Scientist: How does a nanobody grip a surface where acidic side chains crowd around a few hydrophobic ones on exposed strands? That is the problem at this site on the phosphocarrier protein HPr, from the Terrabacteria group.

The target sequence is: MYTEKIVIKNKTGLHARPASELVELSSKFQSEIILMVEDDDEVNAKSIISVLSGGIMPDTEVLLQVEGTDEKEAGAALSEFLHNLPD

The starting nanobody is: EVQVVESGGGLVQPGGSLRLSCAASGFTSRERYLRMAWYRQAPGNQHERVAIITLLGRIEYPDSVKGRFTISRDNAKNTGYLQMNSLKSEDTAVYYCARSRPGGRGLDDFAYWGQGTQVTVSS

This is the structural model for those sequences.
Amino acid sequence: MYTEKIVIKNKTGLHARPASELVELSSKFQSEIILMVEDDDEVNAKSIISVLSGGIMPDTEVLLQVEGTDEKEAGAALSEFLHNLPD
Amino acid sequence: EVQVVESGGGLVQPGGSLRLSCAASGFTSRERYLRMAWYRQAPGNQHERVAIITLLGRIEYPDSVKGRFTISRDNAKNTGYLQMNSLKSEDTAVYYCARSRPGGRGLDDFAYWGQGTQVTVSS
């Protein structure tokens, strides 16, 4: 399983276009892609409803967890995307 | 099926040390990272949380054990630990490991509990 702590640094967090772009990217991979938040809540990165409901604001720390046959590729792609979120 | 089992309790003299272990099974790889805590209960007392470690690694202790107790864990082994130093007679209790599940609400909301391990501090 790929895991990484990431702080969301863009000005809007995971809302609107960054949220839809995250879902589109995540959906290209077979792996399960989860963003864990501090209260042990899971955000499914392949579900736009889950991402928007997750309330991930600027400066939120998340734990990226990627598990599956392509987890290394997916983990690297999601890590790069989350570190370089557009404003 | 989720199982949580404490071990490492026993009889120790005042000023002594013990290390408790919390072995868990039946958790998914993600569930191993969720918050966990140690609680204790002495006869006639309410249970008390003595240590917690959160998903992102934040650790809290009540004043009664701060500086003497240390929580840690090994997520790869799905095992938690409580190092207890400078033990006092008032630390005598049954110690319980508590584990979370996704969607928990608040620091004291734990889904899985062990049966406990007795710690007795006596001369």
């Amino acid at each position: 399983m790929y895991t990484e702590k990431i702080v969301i640094k863009n000005k809007t967090g995971l809302h609107a276009r960054p949220a839809s772009e995250l879902v589109e990217l995540s959906s290209k991979f077979q792996s399960e892609i989860i963003l864990m938040v501090e209260d042990d809540d899971e955000v499914n990165a392949k579900s736009i409803i889950s991402v928007l409901s997750g309330g991930i604001m600027p400066d939120t720390e998340v734990l990226l967890q990627v598990e599956g046959t392509d987890e290394k590729e997916a983990g690297a792609a999601l890590s790069e995307f989350l570190h370089n979120l557009p404003d | 099926e989720v199982q949580v089992v404490e071990s490492g309790g026993g009889l120790v003299q005042p000023g002594g040390s013990l290390r408790l272990s919390c072995a868990a099974s039946g958790f998914t790889s993600r569930e191993r990272y969720l918050r966990m805590a140690w609680y204790r209960q002495a006869p006639g007392n309410q249970h008390e949380r003595v240590a917690i470690i959160t998903l992102l690694g934040r650790i809290e202790y009540p004043d009664s054990v701060k500086g003497r107790f240390t929580i840690s864990r090994d997520n790869a082994k799905n095992t938690g630990y409580l190092q207890m130093n400078s033990l006092k007679s008032e630390d005598t209790a049954v110690y319980y490991c508590a584990r979370s599940r996704p969607g928990g609400r608040g620091l004291d909301d734990f889904a899985y509990w062990g049966q406990g391990t007795q710690v007795t501090v006596s001369s």

Colleague: Burying a carboxylate costs it its water, so a binder must offer polar partners while covering the nonpolar patches. All structures and binding effects here are computed, not measured. Replacements are always in the nanobody, numbered sequentially rather than by an antibody scheme. Each mutant builds on the best design so far, the template, and is compared with it.

Scientist: What happens with arginine 30 to phenylalanine in CDR1 and leucine 55 to isoleucine in CDR2?

Colleague: The pair is predicted to impair binding severely. In the template, Arg30 forms salt bridges with target Glu32 and Glu42, while Leu55 rests on target Met36, Val37 and Leu63. The mutant cannot be placed reliably, so neither replacement can be singled out.

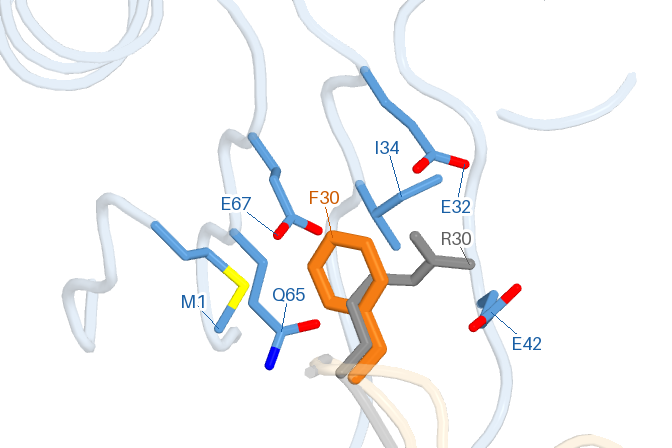
Arginine 30 to phenylalanine, overlaid on the template's pose near target Glu32 and Glu42, with the old side chain gray, the new one orange and target residues blue. Throughout, dashed lines are the polar contacts of just the one model drawn; the text follows the consensus of the predictions, so the two can differ.

Scientist: And leucine 56 to tyrosine in CDR2, with glycine 104 to phenylalanine in CDR3?

Colleague: That is a large predicted loss. Leu56 touches target Glu61 and makes a backbone hydrogen bond to target Lys5, while Gly104 only grazes the target. Two aromatic rings may be hard to accommodate, but there is no dependable model to show it.

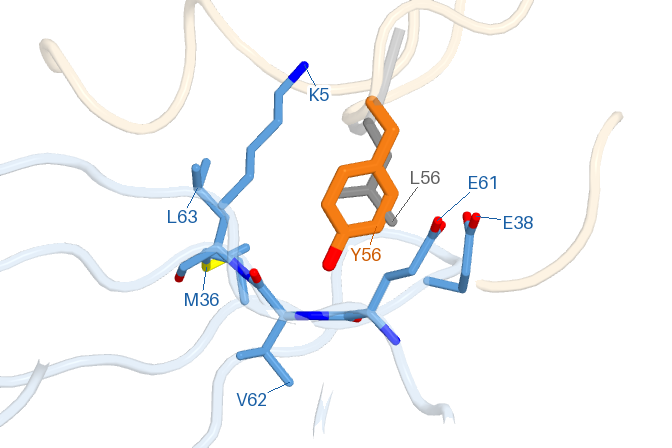
Leucine 56 to tyrosine, beside target Lys5, Glu38 and Glu61.

Scientist: What about arginine 35 to lysine in CDR1, with glycine 104 to arginine?

Colleague: This mutant is a far better predicted binder and becomes the template. Lys35 keeps arginine's packing, salt bridge and backbone hydrogen bond with target Asp40. Arg104, like glycine, only brushes target Asp39 and Asp40. The contacts don't explain the gain, though extra positive charge near these acids may help.

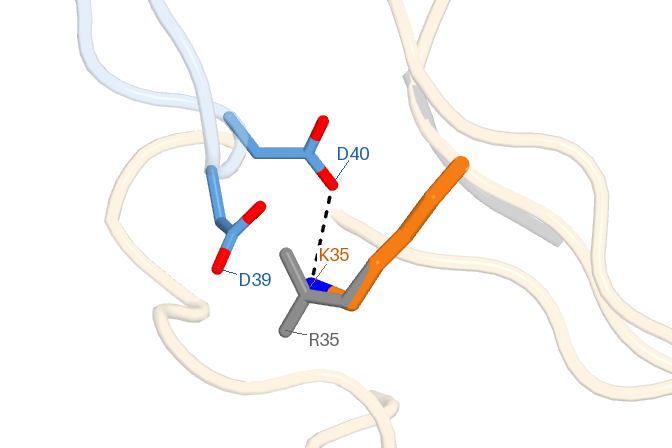
Arginine 35 to lysine, beside target Asp39 and Asp40.

Scientist: How do leucine 56 to serine and, in CDR3, glycine 106 to tyrosine fare?

Colleague: They are predicted to destabilize the complex greatly. Ser56 hydrogen-bonds to target Glu38 but loses leucine's packing against Glu38 and Glu61 and its backbone bond to Lys5. Tyr106 finds no lasting partner, and binder Tyr33 leaves target Met1. Reduced packing is a plausible cause.

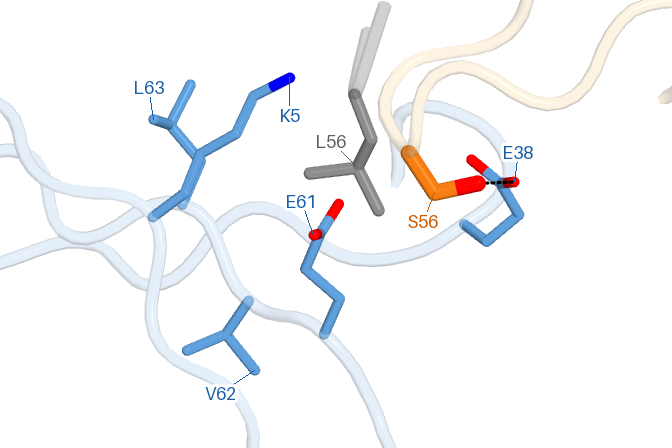
Leucine 56 to serine, with target Lys5, Glu38 and Glu61.

Scientist: Suppose we take lysine 35 to arginine and, in CDR2, threonine 54 to histidine?

Colleague: The result is a poorer predicted binder. Thr54 hydrogen-bonds to target Glu38, which His54 hardly reaches. Arg35 adds a salt bridge to target Asp39, and the bridge to target Asp41 passes from binder Arg105 to Arg104. The lost hydrogen bond may matter, but so may the return to arginine.

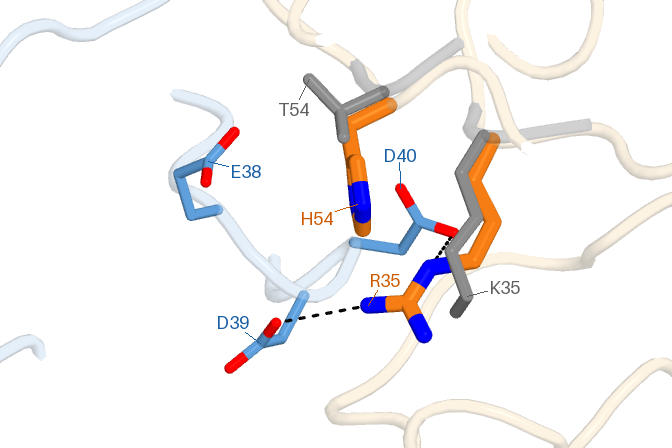
Lysine 35 to arginine and threonine 54 to histidine, near target Glu38, Asp39 and Asp40.

Scientist: What of tyrosine 33 to isoleucine in CDR1, together with leucine 55 to isoleucine?

Colleague: The predicted loss is large. Tyr33 lies across target Met1, Thr3 and Leu63, and Leu55 covers target Met36 and Val37. Isoleucine is hydrophobic but branches close to the backbone, so shape may be the trouble. The mutant's position is too uncertain to check.

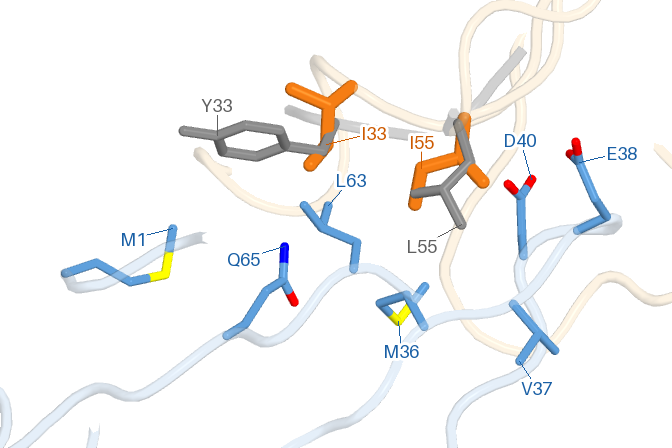
Leucine 55 to isoleucine and tyrosine 33 to isoleucine, with target Met1, Met36, Val37 and Leu63.

Scientist: And serine 29 to lysine in CDR1, with proline 102 to glutamate in CDR3?

Colleague: Predicted binding is about the same, so the template stays. Lys29 retains serine's contact with target Met1 and adds a salt bridge to target Glu67. Glu102 still touches target Glu42 but brings negative charge close to target Asp41. Attraction and repulsion may cancel.

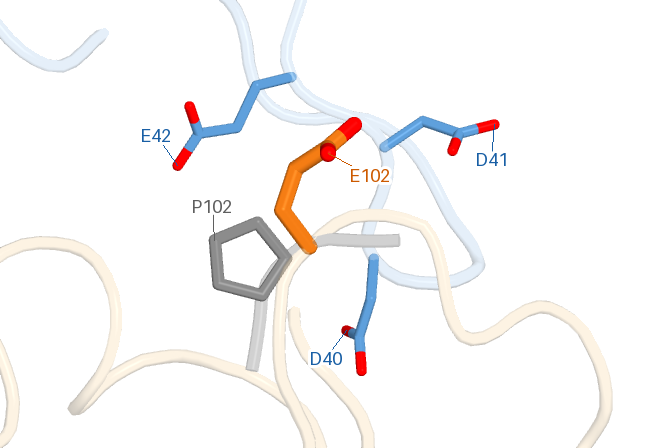
Proline 102 to glutamate, beside target Asp40, Asp41 and Glu42.

Scientist: What does lysine 35 to arginine do alongside leucine 55 to proline?

Colleague: Together they are predicted to impair binding. Arg35 preserves the contacts with target Asp40, while Pro55 keeps target Met36 but loses Val37. Binder Leu34 and Leu56 gain hydrophobic contacts, yet binder Arg105 loses its salt bridge to target Asp41. The new packing apparently fails to compensate.

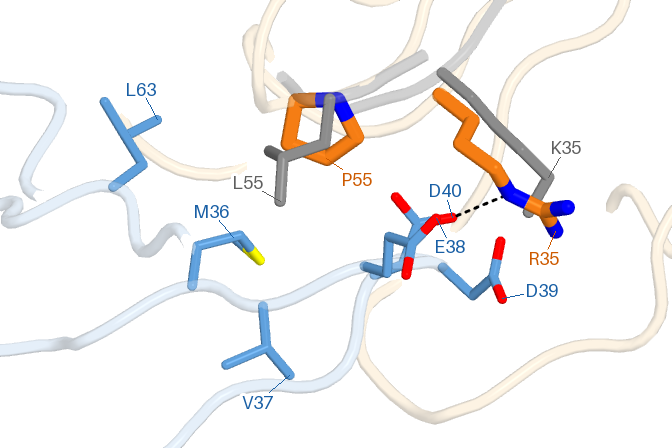
Leucine 55 to proline and lysine 35 to arginine, with target Met36, Val37 and Asp40.

Scientist: How about lysine 35 to histidine with, in CDR3, arginine 105 to glutamine?

Colleague: That makes a much poorer predicted binder, with no trustworthy placement. Lys35 and Arg105 form salt bridges with target Asp40 and Asp41, respectively. Glutamine is neutral and histidine mostly so, which probably weakens attraction to this acidic stretch.

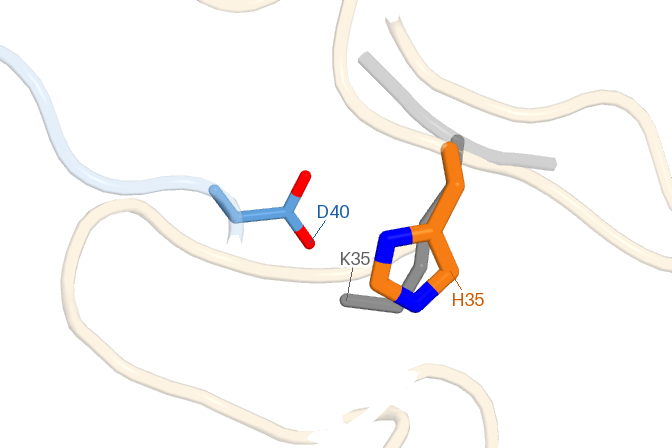
Lysine 35 to histidine, beside target Asp40.

Scientist: What follows from tyrosine 33 to serine and leucine 56 to tryptophan?

Colleague: A large predicted loss. Trp56 spreads further than leucine, reaching target Val62 and Leu63. However, Ser33 holds none of tyrosine's contacts with target Met1, Thr3 and Leu63, and binder Leu55 loses target Val37. Extra bulk in one place seems unable to replace packing in another.

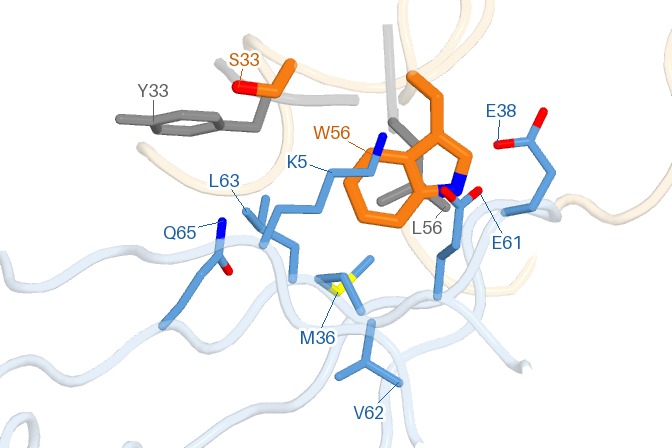
Leucine 56 to tryptophan and tyrosine 33 to serine, with target Lys5, Glu38, Val62 and Leu63.

Scientist: And arginine 104 to lysine with arginine 105 to glutamate?

Colleague: Predicted binding is essentially unchanged, and the template is kept. Glu105 gives up the salt bridge to target Asp41, while Lys104 settles against that aspartate. This suggests the bridge is dispensable, at least with a positive neighbor present.

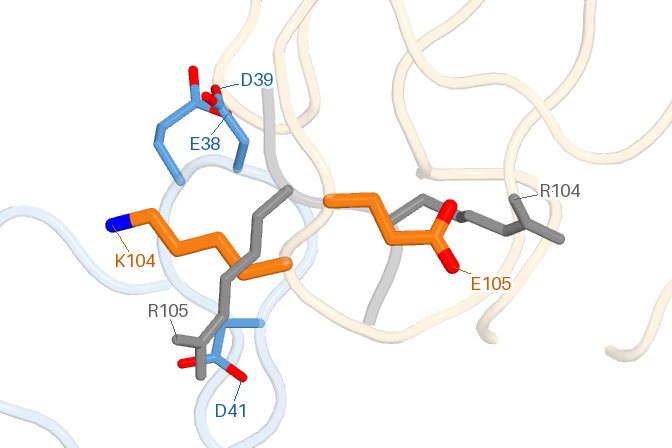
Arginine 104 to lysine and arginine 105 to glutamate, with the template overlaid on the mutant's pose near target Glu38, Asp39 and Asp41.

Scientist: What about serine 29 to alanine with lysine 35 to histidine?

Colleague: These are predicted to destabilize the complex severely. Ser29 touches target Met1 and Lys35 pairs with target Asp40, but the mutant's contacts cannot be assigned. Both His35 mutants fare badly, which casts suspicion on histidine without isolating it.

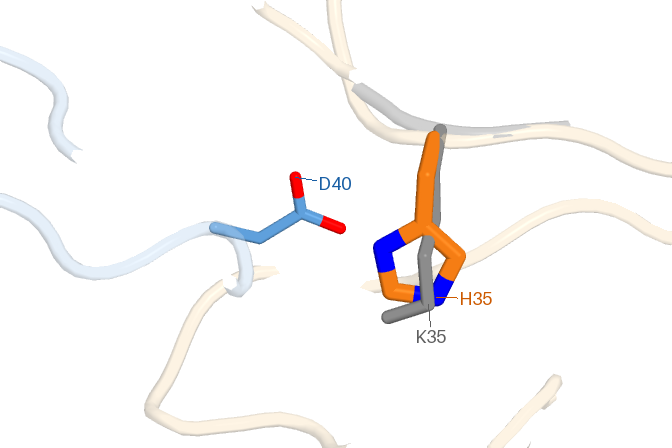
Lysine 35 to histidine, shown with target Asp40.

Scientist: How do arginine 30 to lysine and leucine 56 to lysine compare?

Colleague: The mutant is a far poorer predicted binder, without a convincing pose. Lys30 may not reproduce arginine's bridges to target Glu32 and Glu42. Lys56 would put charge near target Lys5 as well as Glu38 and Glu61. Added positive charge is apparently not enough, even on an acidic target.

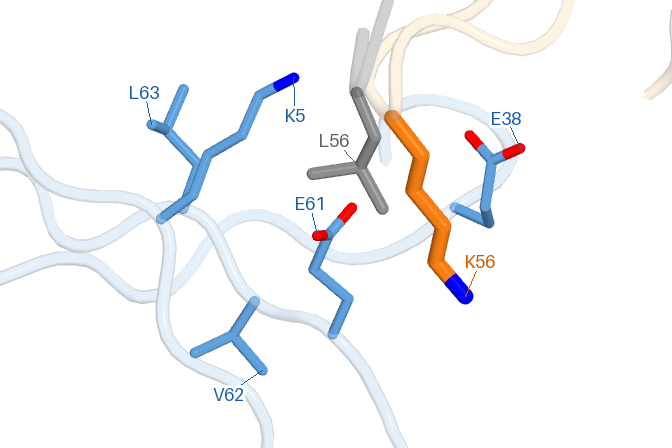
Leucine 56 to lysine, among target Lys5, Glu38 and Glu61.

Scientist: And leucine 55 to arginine with, in CDR3, serine 100 to tyrosine?

Colleague: They are predicted to impair binding greatly. Arginine puts charge where leucine meets target Met36 and Val37, and tyrosine puts a ring where serine hydrogen-bonds to target Asp40. Either could disturb the fit, though the bound arrangement is unresolved.

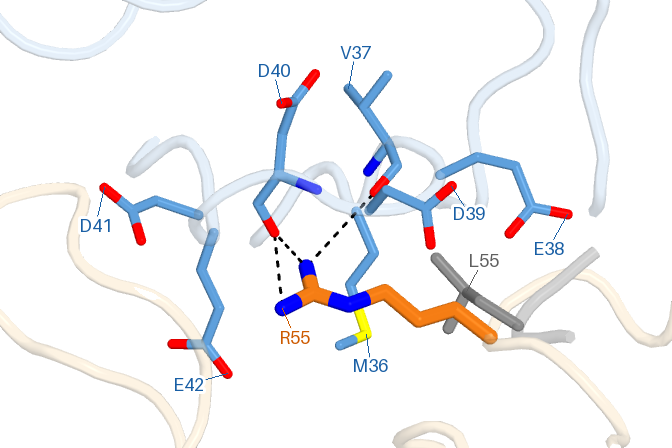
Leucine 55 to arginine, near target Met36, Val37 and Asp40.

Scientist: What comes of leucine 55 to tyrosine and, in CDR3, arginine 101 to glutamine?

Colleague: Another large predicted loss, with no reliable geometry. Tyrosine may be too big for leucine's place on target Met36 and Val37. Arg101 only skims target Asp40, but removing its charge could contribute.

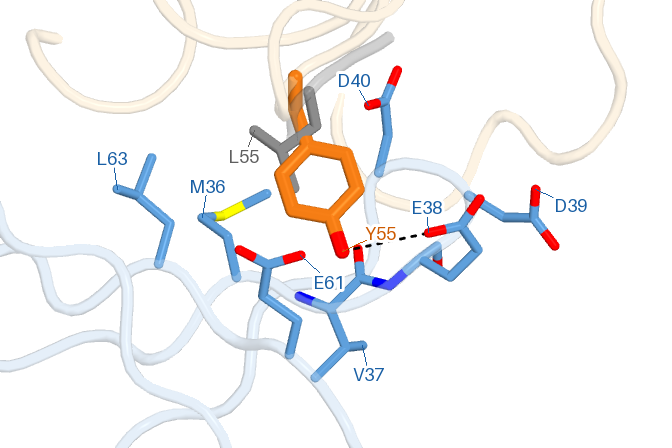
Leucine 55 to tyrosine, near target Met36, Val37 and Leu63.

Scientist: What about serine 29 to lysine with serine 100 to asparagine?

Colleague: This pair is predicted to improve binding, and both enter the template. Lys29 touches target Met1 and Asn100 hydrogen-bonds to target Asp40, as the serines do. Elsewhere, binder Lys35 shifts its salt bridge from target Asp40 to Asp39, binder Leu55 gains a backbone hydrogen bond to target Glu38, and binder Tyr33 loses target Thr3. The gain may reflect this resettling, but neither replacement can take sole credit.

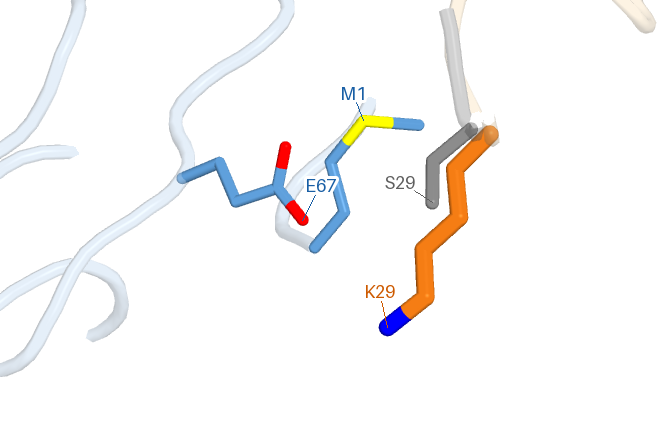
Serine 29 to lysine, beside target Met1 and Glu67.

Scientist: And tyrosine 33 to leucine with arginine 105 to serine?

Colleague: That is predicted to destabilize the complex. Leu33 scarcely reaches target Met1 and Leu63, where tyrosine rests. Ser105 touches target Asp39 instead of bridging to Asp41. Binder Leu55 gains target Leu63 but loses its bond to Glu38. Since an earlier mutant tolerates losing Arg105, the missing ring is the likelier cause.

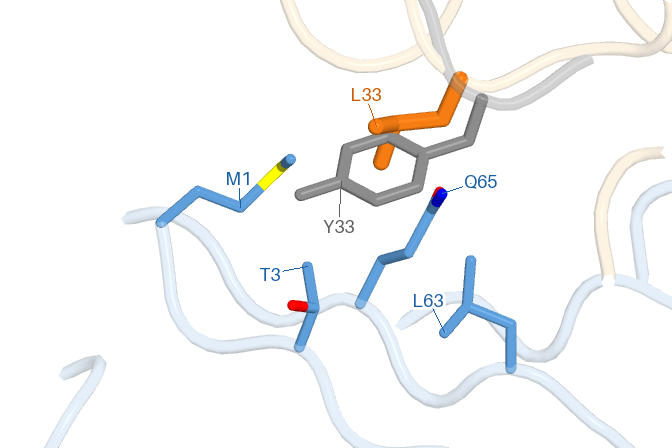
Tyrosine 33 to leucine, with target Met1, Thr3, Leu63 and Gln65.

Scientist: How does arginine 30 to phenylalanine fare with glycine 57 to aspartate in CDR2?

Colleague: It is a predicted gain, and the mutant becomes the template. Phe30 gives up salt bridges to target Glu32, Glu42 and Glu67, but lies against target Met1, Glu32, Ile34, Gln65 and Glu67, with a backbone hydrogen bond to Gln65. Asp57 forms a salt bridge with target Lys5, which glycine hardly contacts. Either could drive the gain. Phe30 being acceptable here points to Ile55 in the first mutant's loss, although the templates differ.

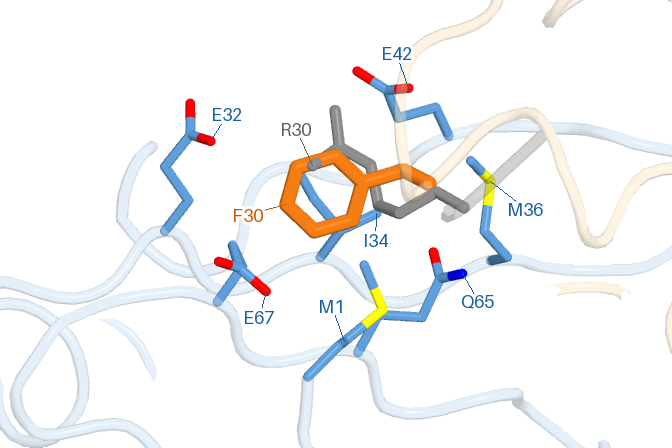
Arginine 30 to phenylalanine, among target Met1, Glu32, Ile34, Gln65 and Glu67.

Scientist: What about tyrosine 33 to asparagine with lysine 35 to valine?

Colleague: The mutant is a much poorer predicted binder, so the template stands. Asparagine lacks the ring that covers target Met1, Thr3 and Leu63, and valine cannot form lysine's salt bridge to target Asp39. Both probably matter, though no credible pose emerges.

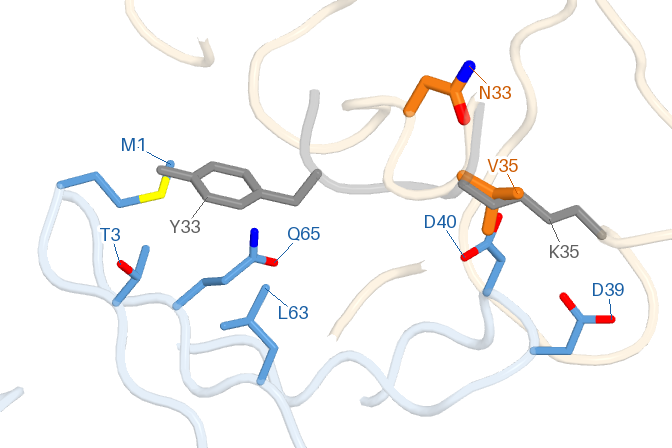
Tyrosine 33 to asparagine and lysine 35 to valine, overlaid on the template's pose near target Met1, Thr3, Asp39, Asp40 and Leu63.

Scientist: Which design is best overall?

Colleague: The current template, a far better predicted binder than the start, with a confidently modelled interface. It carries Lys29, Phe30, Lys35, Asp57, Asn100 and Arg104.

Its sequence is: EVQVVESGGGLVQPGGSLRLSCAASGFTKFERYLKMAWYRQAPGNQHERVAIITLLDRIEYPDSVKGRFTISRDNAKNTGYLQMNSLKSEDTAVYYCARNRPGRRGLDDFAYWGQGTQVTVSS

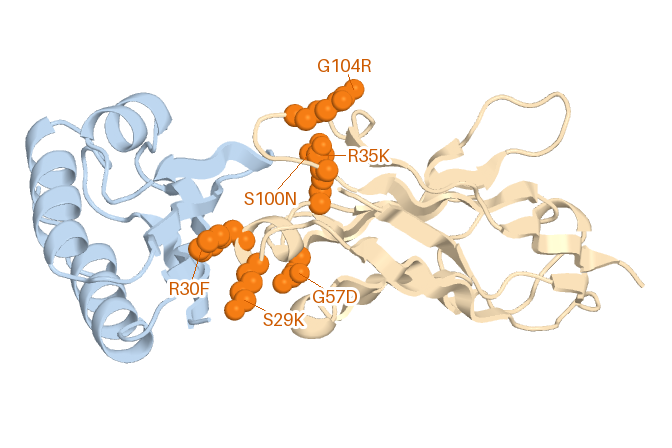
The whole final complex, with the target pale blue, the binder pale orange and side chains that differ from the start as orange spheres.

Scientist: So what does this target want from a binder?

Colleague: The predictions favor well-shaped packing on the strands, with charges placed beside specific partners. For packing, that means aromatic rings at binder positions 30 and 33, over target Met1, Ile34 and Leu63. It also means leucine at 55, on target Met36 and Val37, and leucine at 56, among target Lys5, Glu38 and Glu61.

Along target Glu38 to Asp41, they favor lysine at binder position 35 and compact hydrogen-bonding side chains at 54 and 100. Binder Arg58 pairs with target Glu38, and the CDR3 backbone bonds to target Asp39 and Asp40. Elsewhere, binder Lys29 and Asp57 complement target Glu67 and Lys5. Positive charge at binder position 104 may help, while 105 looks more forgiving.

Because replacements come in pairs, these preferences are inferences. With that caution, the predictions argue against removing the binder's ring at 33, putting histidine or valine at 35, or exchanging the leucines at 55 and 56 for smaller, bulkier, charged or differently branched residues.